A loop phenylalanine, with a valine and an aspartate nearby, marks a partly greasy, partly polar site on the target, a bacterial DUF4440 domain-containing protein.

Target sequence: MKKAFCMALLLLSSSCFAQSTDVKAVTDAVESMRQAMLSGEKSSLEKVGTPSLSYGHSSGRIENNAEFVDAIVTGKSQFKTLNLNDQTVQIDGDVAIVRHILEAKTNDSGKPGEVKIGVMLVMKKDSAGDWKLLARQAYKLPQ

Starting minibinder, 66 residues: QEQFSFDEMQRMLREMLPYSPPLQRRQIHEVLQMIRQVKSGQNSSPEGIAKARESFQDVKRIYDRY

Here is the predicted structure of the unmutated complex.
């Protein structure tokens, strides 16, 4: 009775610790993504997504991984500031759902702009244990 | 190359306003003013028309890109 109860408590504690560690890892991966998008550095951006990345915009336009990287590297999309507000992380095994409000000042092709949109990310843990972006969908947010 | 009528541009700009943060709302209102000036004849030169169309495309590009 006592040994079985202690084993159950250890299993529950290990699961909570693994989930807490994964929340931190996902949060760090999202911060790395934010920094890569701000910097526009190709090598940093190439580390963000999985090969099968589906990057959806609030207009309904969808980019693959190469198109996502190219848009930022070429300055078709350029962030001057990039804030990810009200972020939540939900872990489900090797998958995480991240939600936040993206607020940014932009300078696409040298033209200043401003954006505020809702975002959902699907993060996936790869075989090396790194969290990568599998999917992103933005949506229009009433102001 | 998409070309919208000025009536279509005005409708689209007004539909964008509820989803646009403050800087974009100011830019939208500026473009709406340019379109009014073209339609009234106050600024209907080829240059005035071209500027209104360019300014509309700049707003639409941001609205569609993110």
């Amino acid at each position: 009775m006592k040994k079985a109860f202690c084993m159950a408590l250890l299993l529950l504690s290990s699961s909570c610790f693994a989930q807490s560690t994964d929340v931190k890892a996902v949060t760090d991966a999202v911060e790395s993504m934010r920094q890569a998008m701000l910097s526009g550095e190709k090598s940093s951006l190439e580390k963000v997504g999985t090969p099968s990345l589906s990057y959806g915009h609030s207009s309904g336009r969808i980019e693959n991984n190469a198109e996502f990287v190219d848009a930022i590297v070429t300055g078709k999309s350029q962030f001057k500031t990039l804030n990810l507000n009200d972020q939540t992380v939900q872990i489900d095994g090797d998958v995480a759902i991240v939600r936040h409000i993206l607020e940014a000042k932009t300078n696409d092709s040298g033209k200043p702009g401003e954006v505020k949109i809702g975002v959902m990310l699907v993060m996936k843990k790869d075989s090396a244990g790194d969290w990568k972006l599998l999917a992103r969908q933005a949506y229009k947010l009433p102001q | 190359q998409e070309q919208f009528s000025f009536d279509e541009m005005q409708r689209m700009l007004r539909e964008m306003l509820p989803y646009s943060p403050p800087l974009q709302r100011r830019q939208i209102h500026e473009v709406l003013q340019m379109i009014r000036q073209v339609k009234s004849g106050q600024n209907s030169s080829p240059e005035g028309i071209a500027k209104a169309r360019e300014s509309f495309q700049d707003v639409k590009r941001i609205y569609d890109r993110y």

All structures here, and the effect of every edit, are computed rather than measured. At the start, binder Tyr19 lies against target residues 140 to 142, and binder Pro21 against the target strand at 114 to 116. The binder's last residue, Tyr66, nestles among target Ser77, Phe79, Thr106, Asp108 and Val115.

When you put Gln42 to Lys and Ser44 to Pro into the binder, predicted affinity holds. Neither loop position has a lasting target contact before or after, which may explain the tolerance. Binder Pro21 loses its packing with target Lys116, and binder Leu23 with target Gly113. The starting design stays.

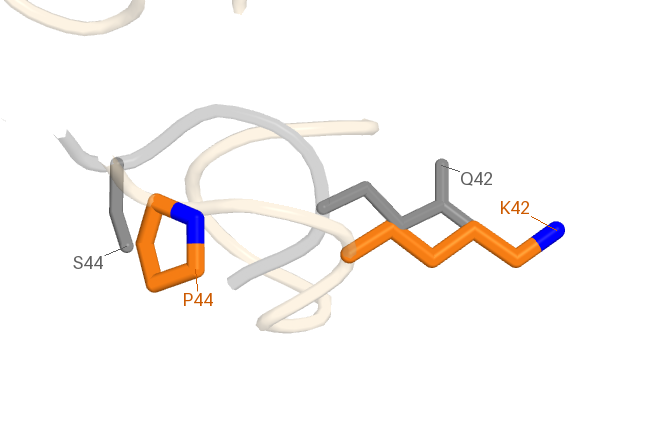
Binder Gln42 to Lys and Ser44 to Pro, with old side chains gray and new ones orange; target residues, blue in close-ups, are too distant to appear. The close-ups each come from a single predicted structure, whose polar contacts are dashed; a bond that most other predictions lack is treated as absent in the text.

Asp58 to His and Ile62 to Val, placed in the best design so far, shift predicted binding favorably. His58 gives up a salt bridge to target Lys111 but still rests against it, and adds a hydrogen bond to the target's Pro112 backbone. Val62 settles against target Gly113, which isoleucine only grazed. Either edit could help this helix fit, and both are carried forward.

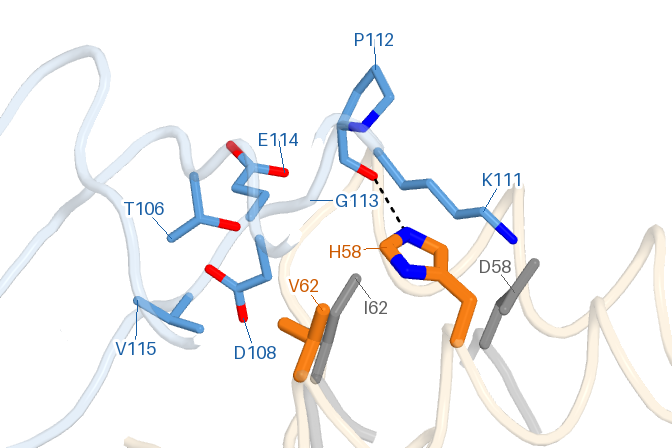
Binder Asp58 to His and Ile62 to Val, near target Lys111, Pro112 and Gly113.

Against the best design so far, Pro21 to Ala with Tyr66 to Phe likely loses heavily on binding. The variant has no reliable placement on the target, so its contacts are unknown. It removes both the rigid ring lying on target residues 114 to 116 and the hydroxyl of a tyrosine that hydrogen-bonds to target Asp108 and the Gln78 backbone.

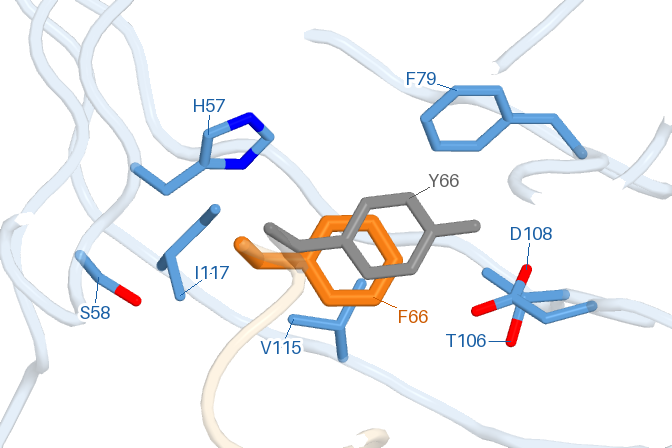
Binder Tyr66 to Phe, among target Phe79, Thr106, Asp108 and Val115.

Pro21 to Asn with Arg65 to Gln likely makes a much looser binder, with no trustworthy modelled complex. Asparagine is more polar and flexible than the proline that meets the target strand, and glutamine cannot reproduce Arg65's salt bridge to target Glu63. Either could be responsible.

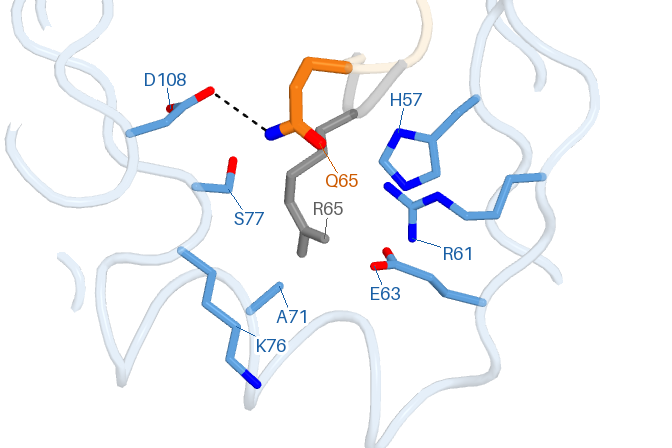
Binder Arg65 to Gln, near target His57, Arg61, Glu63 and Ser77.

When you put Tyr19 to Phe and Val62 to Leu into the binder, predicted affinity falls steeply, and the docking becomes uncertain. Position 19 loses its hydroxyl beside target residues 140 to 142, while leucine adds bulk where valine met target Gly113. Crowding is plausible, but the two effects cannot be separated.

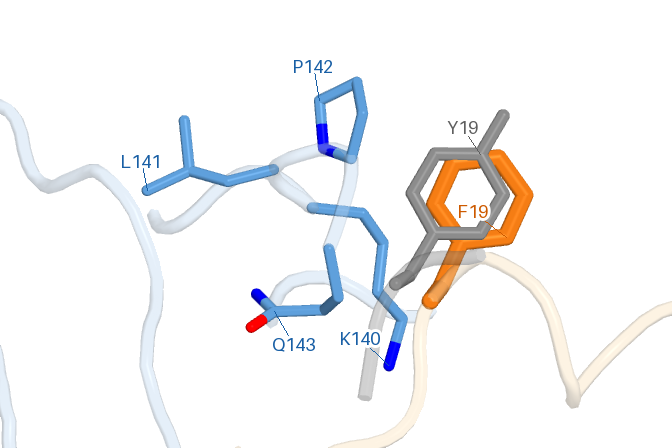
Binder Tyr19 to Phe, beside target Lys140, Leu141 and Pro142.

Tyr19 to Trp and His58 to Ile, placed in the best design so far, shift predicted binding very unfavorably. Tryptophan touches the same three target residues as tyrosine. Isoleucine still leans on target Lys111 but cannot hydrogen-bond to the Pro112 backbone. That missing bond may matter, as may the larger ring at 19.

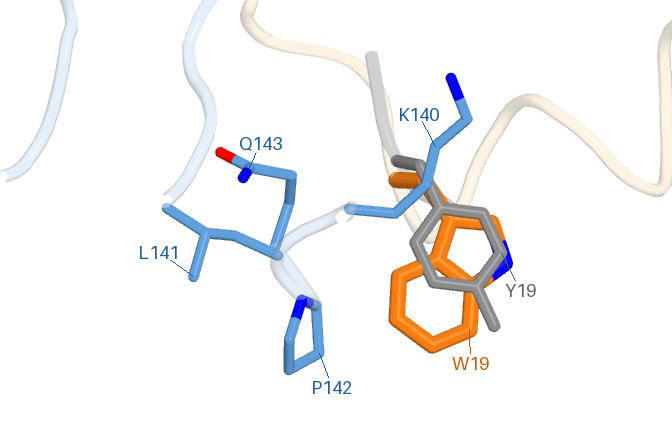
Binder Tyr19 to Trp, beside target Lys140, Leu141 and Pro142.

Against the best design so far, Ser20 to Thr with Pro21 to Asn likely loses on binding by a wide margin. No dependable arrangement emerges. Ser20 only brushed target Gln143, whereas Pro21 covered three strand residues, so losing proline is the likelier cause, though it is not isolated.

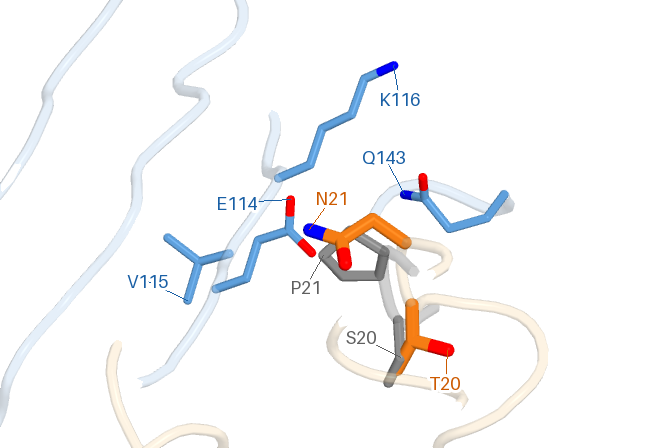
Binder Ser20 to Thr and Pro21 to Asn, overlaid on the earlier design's pose, with target Glu114, Val115, Lys116 and Gln143.

Asp64 to Glu with Tyr66 to Asn likely makes the binder far looser, and its position is unresolved. Asp64 hydrogen-bonded to target Ser59 through its backbone, which glutamate could in principle also do. Asparagine, however, seems too small to replace an aromatic ring against target Phe79 and Val115.

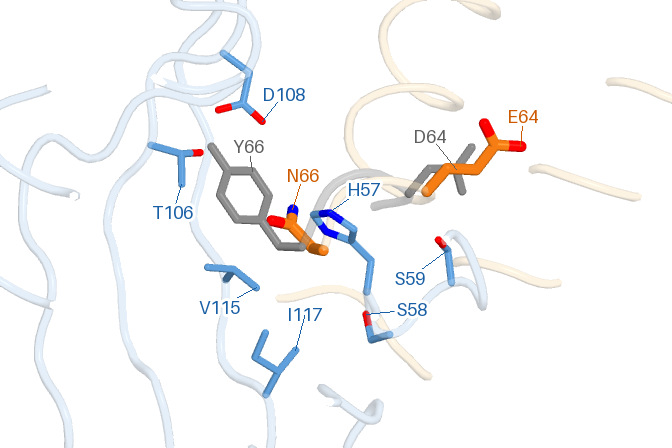
Binder Asp64 to Glu and Tyr66 to Asn, near target Ser58, Ser59, Asp108 and Val115.

When you put His58 to Met and Tyr66 to Asn into the binder, predicted affinity drops sharply. There is again no reliable complex to inspect. Methionine cannot donate histidine's hydrogen bond to target Pro112, and asparagine lacks tyrosine's broad surface, so two attachment points may suffer together.

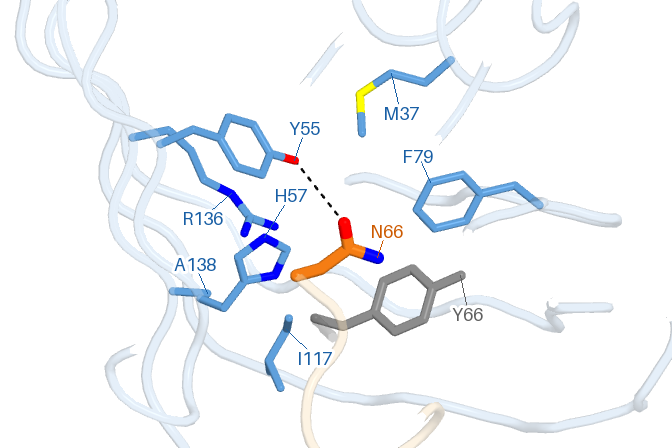
Binder Tyr66 to Asn, with target His57, Phe79, Ile117 and Arg136.

Tyr66 to Phe alone, placed in the best design so far, shifts predicted binding strongly for the worse. Removing just the hydroxyl leaves the binder without a convincing placement. This suggests that the hydrogen bonds to target Asp108 and the Gln78 backbone hold the ring in its site, and that aromatic packing is insufficient by itself.

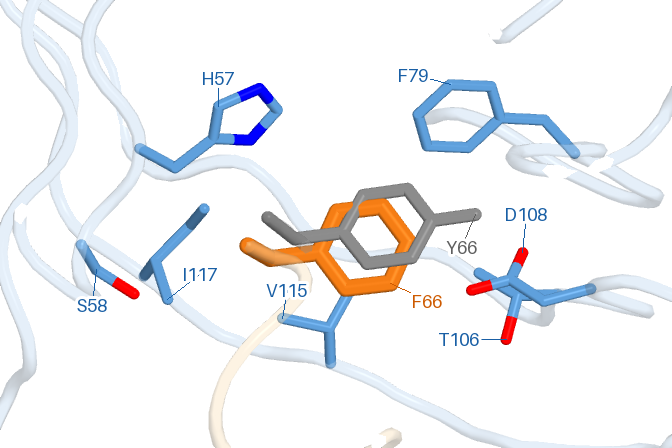
Binder Tyr66 to Phe, with target His57, Phe79, Asp108 and Val115.

Against the best design so far, Tyr63 to Thr likely loses badly on binding. Tyr63 lay along target Lys140 and hydrogen-bonded to it through the binder backbone. Threonine does neither, only skimming target Ser58 and Ser59, and binder Pro21 and Tyr66 also shed some packing. A large ring probably suits the lysine's long hydrocarbon stem.

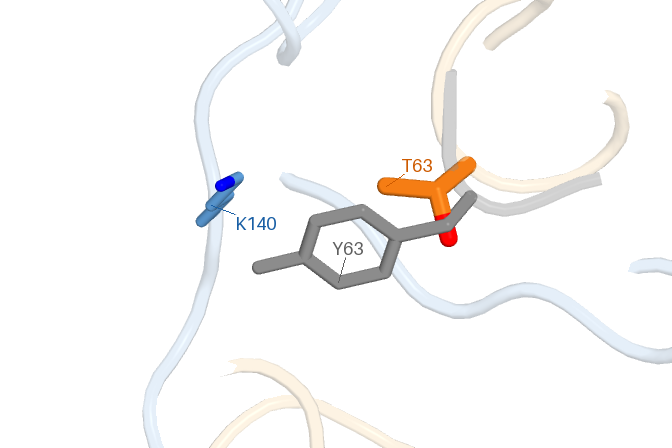
Binder Tyr63 to Thr, beside target Lys140.

Ser45 to Thr with Ser55 to Asp likely makes a tighter binder. Position 45 is in a loop and 55 in the third helix, and neither keeps contact with the target before or after. The contacts do not explain the gain. Both edits are carried forward.

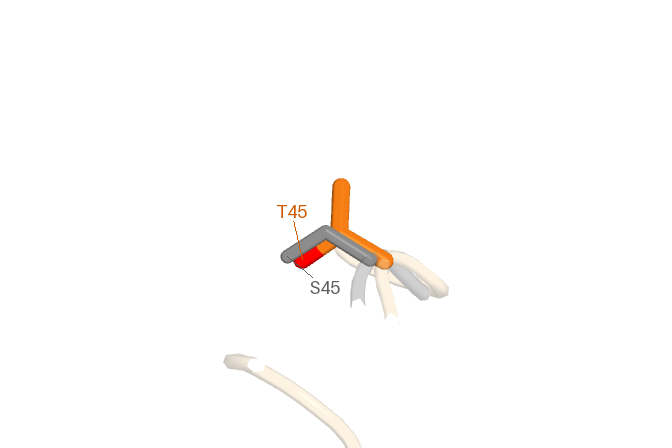
Binder Ser45 to Thr, with no target residue near enough to draw.

When you put Pro18 to Gln and Tyr66 to His into the binder, predicted affinity falls a long way. Gln18 retains the backbone hydrogen bond with target Gln143. His66 keeps the bond to target Asp108 but loses the one to the Gln78 backbone, along with packing against Ser77. Histidine's shorter reach or a floppier loop at 18 may outweigh binder Gln24's new contacts with target Glu114.

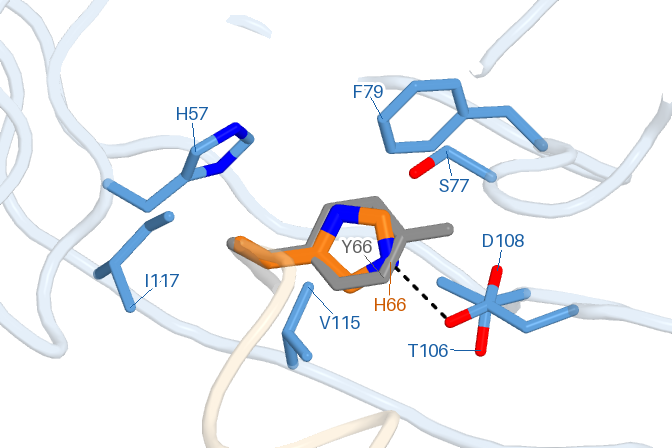
Binder Tyr66 to His, among target Ser77, Phe79, Asp108 and Val115.

Gln27 to Leu, placed in the best design so far, shifts predicted binding favorably. This second-helix position loses a hydrogen bond to the target's Pro112 backbone and now only grazes Pro112 and Gly113. Meanwhile, binder Gln24 comes to rest on target Glu114 and bonds to its backbone. Leucine may help indirectly, by letting the helix settle differently. The edit is kept.

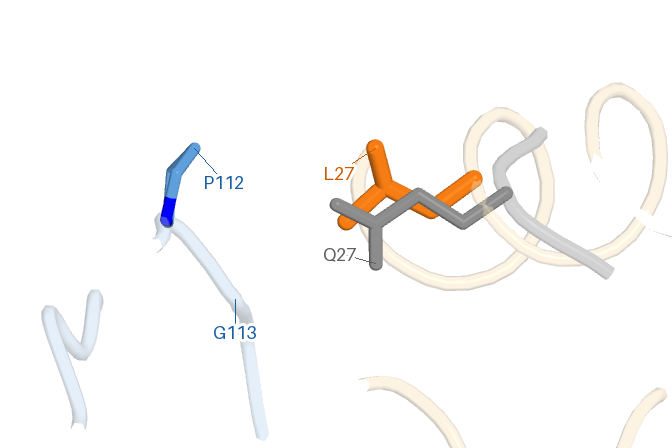
Binder Gln27 to Leu, near target Pro112 and Gly113.

Against the best design so far, binder Gln24 to Gly with Arg61 to Gln likely loses a great deal on binding. Glycine gives up the hydrogen bond and packing with target Glu114, and may weaken the helix. Binder position 61 has only glancing contacts either way, making the glycine the more plausible, though unproven, cause.

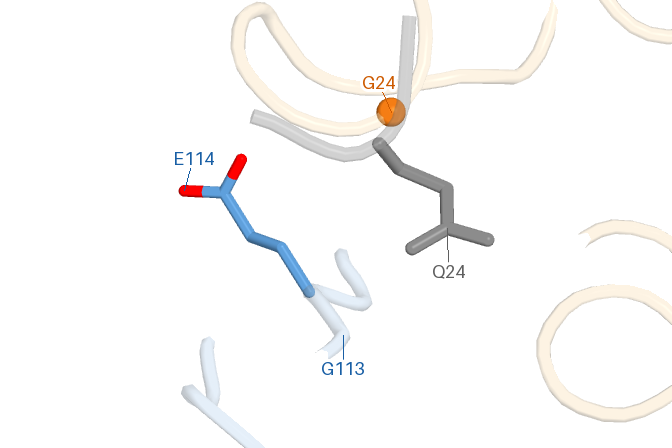
Binder Gln24 to Gly, near target Gly113 and Glu114.

Tyr63 to Glu with Arg65 to Gln likely makes the binder much looser. The new glutamate forms a salt bridge with target Lys140, and Gln65 replaces a like-charge encounter with target Arg61 by a hydrogen bond. These gains apparently cannot repay the losses: the aromatic ring, the salt bridge to target Glu63, and binder Asp64's backbone bond to target Ser59.

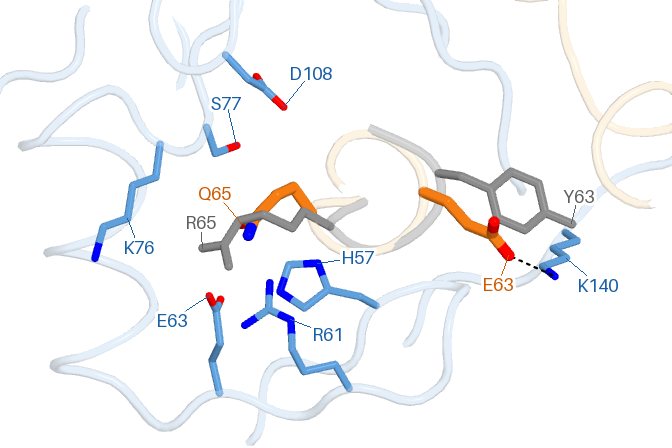
Binder Tyr63 to Glu and Arg65 to Gln, with target His57, Arg61, Glu63 and Lys140.

The best design overall carries Gln27 to Leu, Ser45 to Thr, Ser55 to Asp, Asp58 to His and Ile62 to Val. It is predicted to bind far better than the start, with a confidently modelled interface.

Final sequence: QEQFSFDEMQRMLREMLPYSPPLQRRLIHEVLQMIRQVKSGQNSTPEGIAKAREDFQHVKRVYDRY

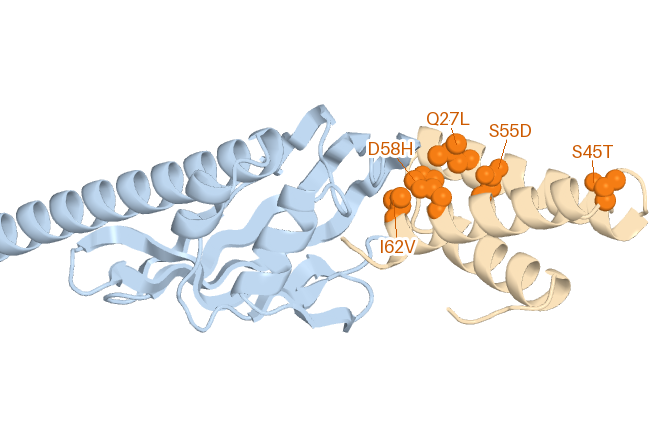
The whole final complex, with the target pale blue, the binder pale orange and side chains that differ from the start as orange spheres.

The predictions favor tyrosine at binder positions 66 and 63, each supported by a single-edit variant. Tyr66 offers a ring to target Phe79 and Val115 and a hydroxyl to Asp108 and the Gln78 backbone, while Tyr63 covers target Lys140. Leucine is also preferred to glutamine at binder position 27.

Paired edits give less certain support for binder Tyr19 on the target's terminal loop, rigid Pro21 on its strand, compact Val62 against Gly113, and positive Arg65 near target Glu63. They also point to hydrogen-bond donors at binder positions 24 and 58 that reach the target backbone. The predictions argue against removing the hydroxyl at 66, shrinking the interface rings, or trading established contacts for a charge pair that merely looks complementary.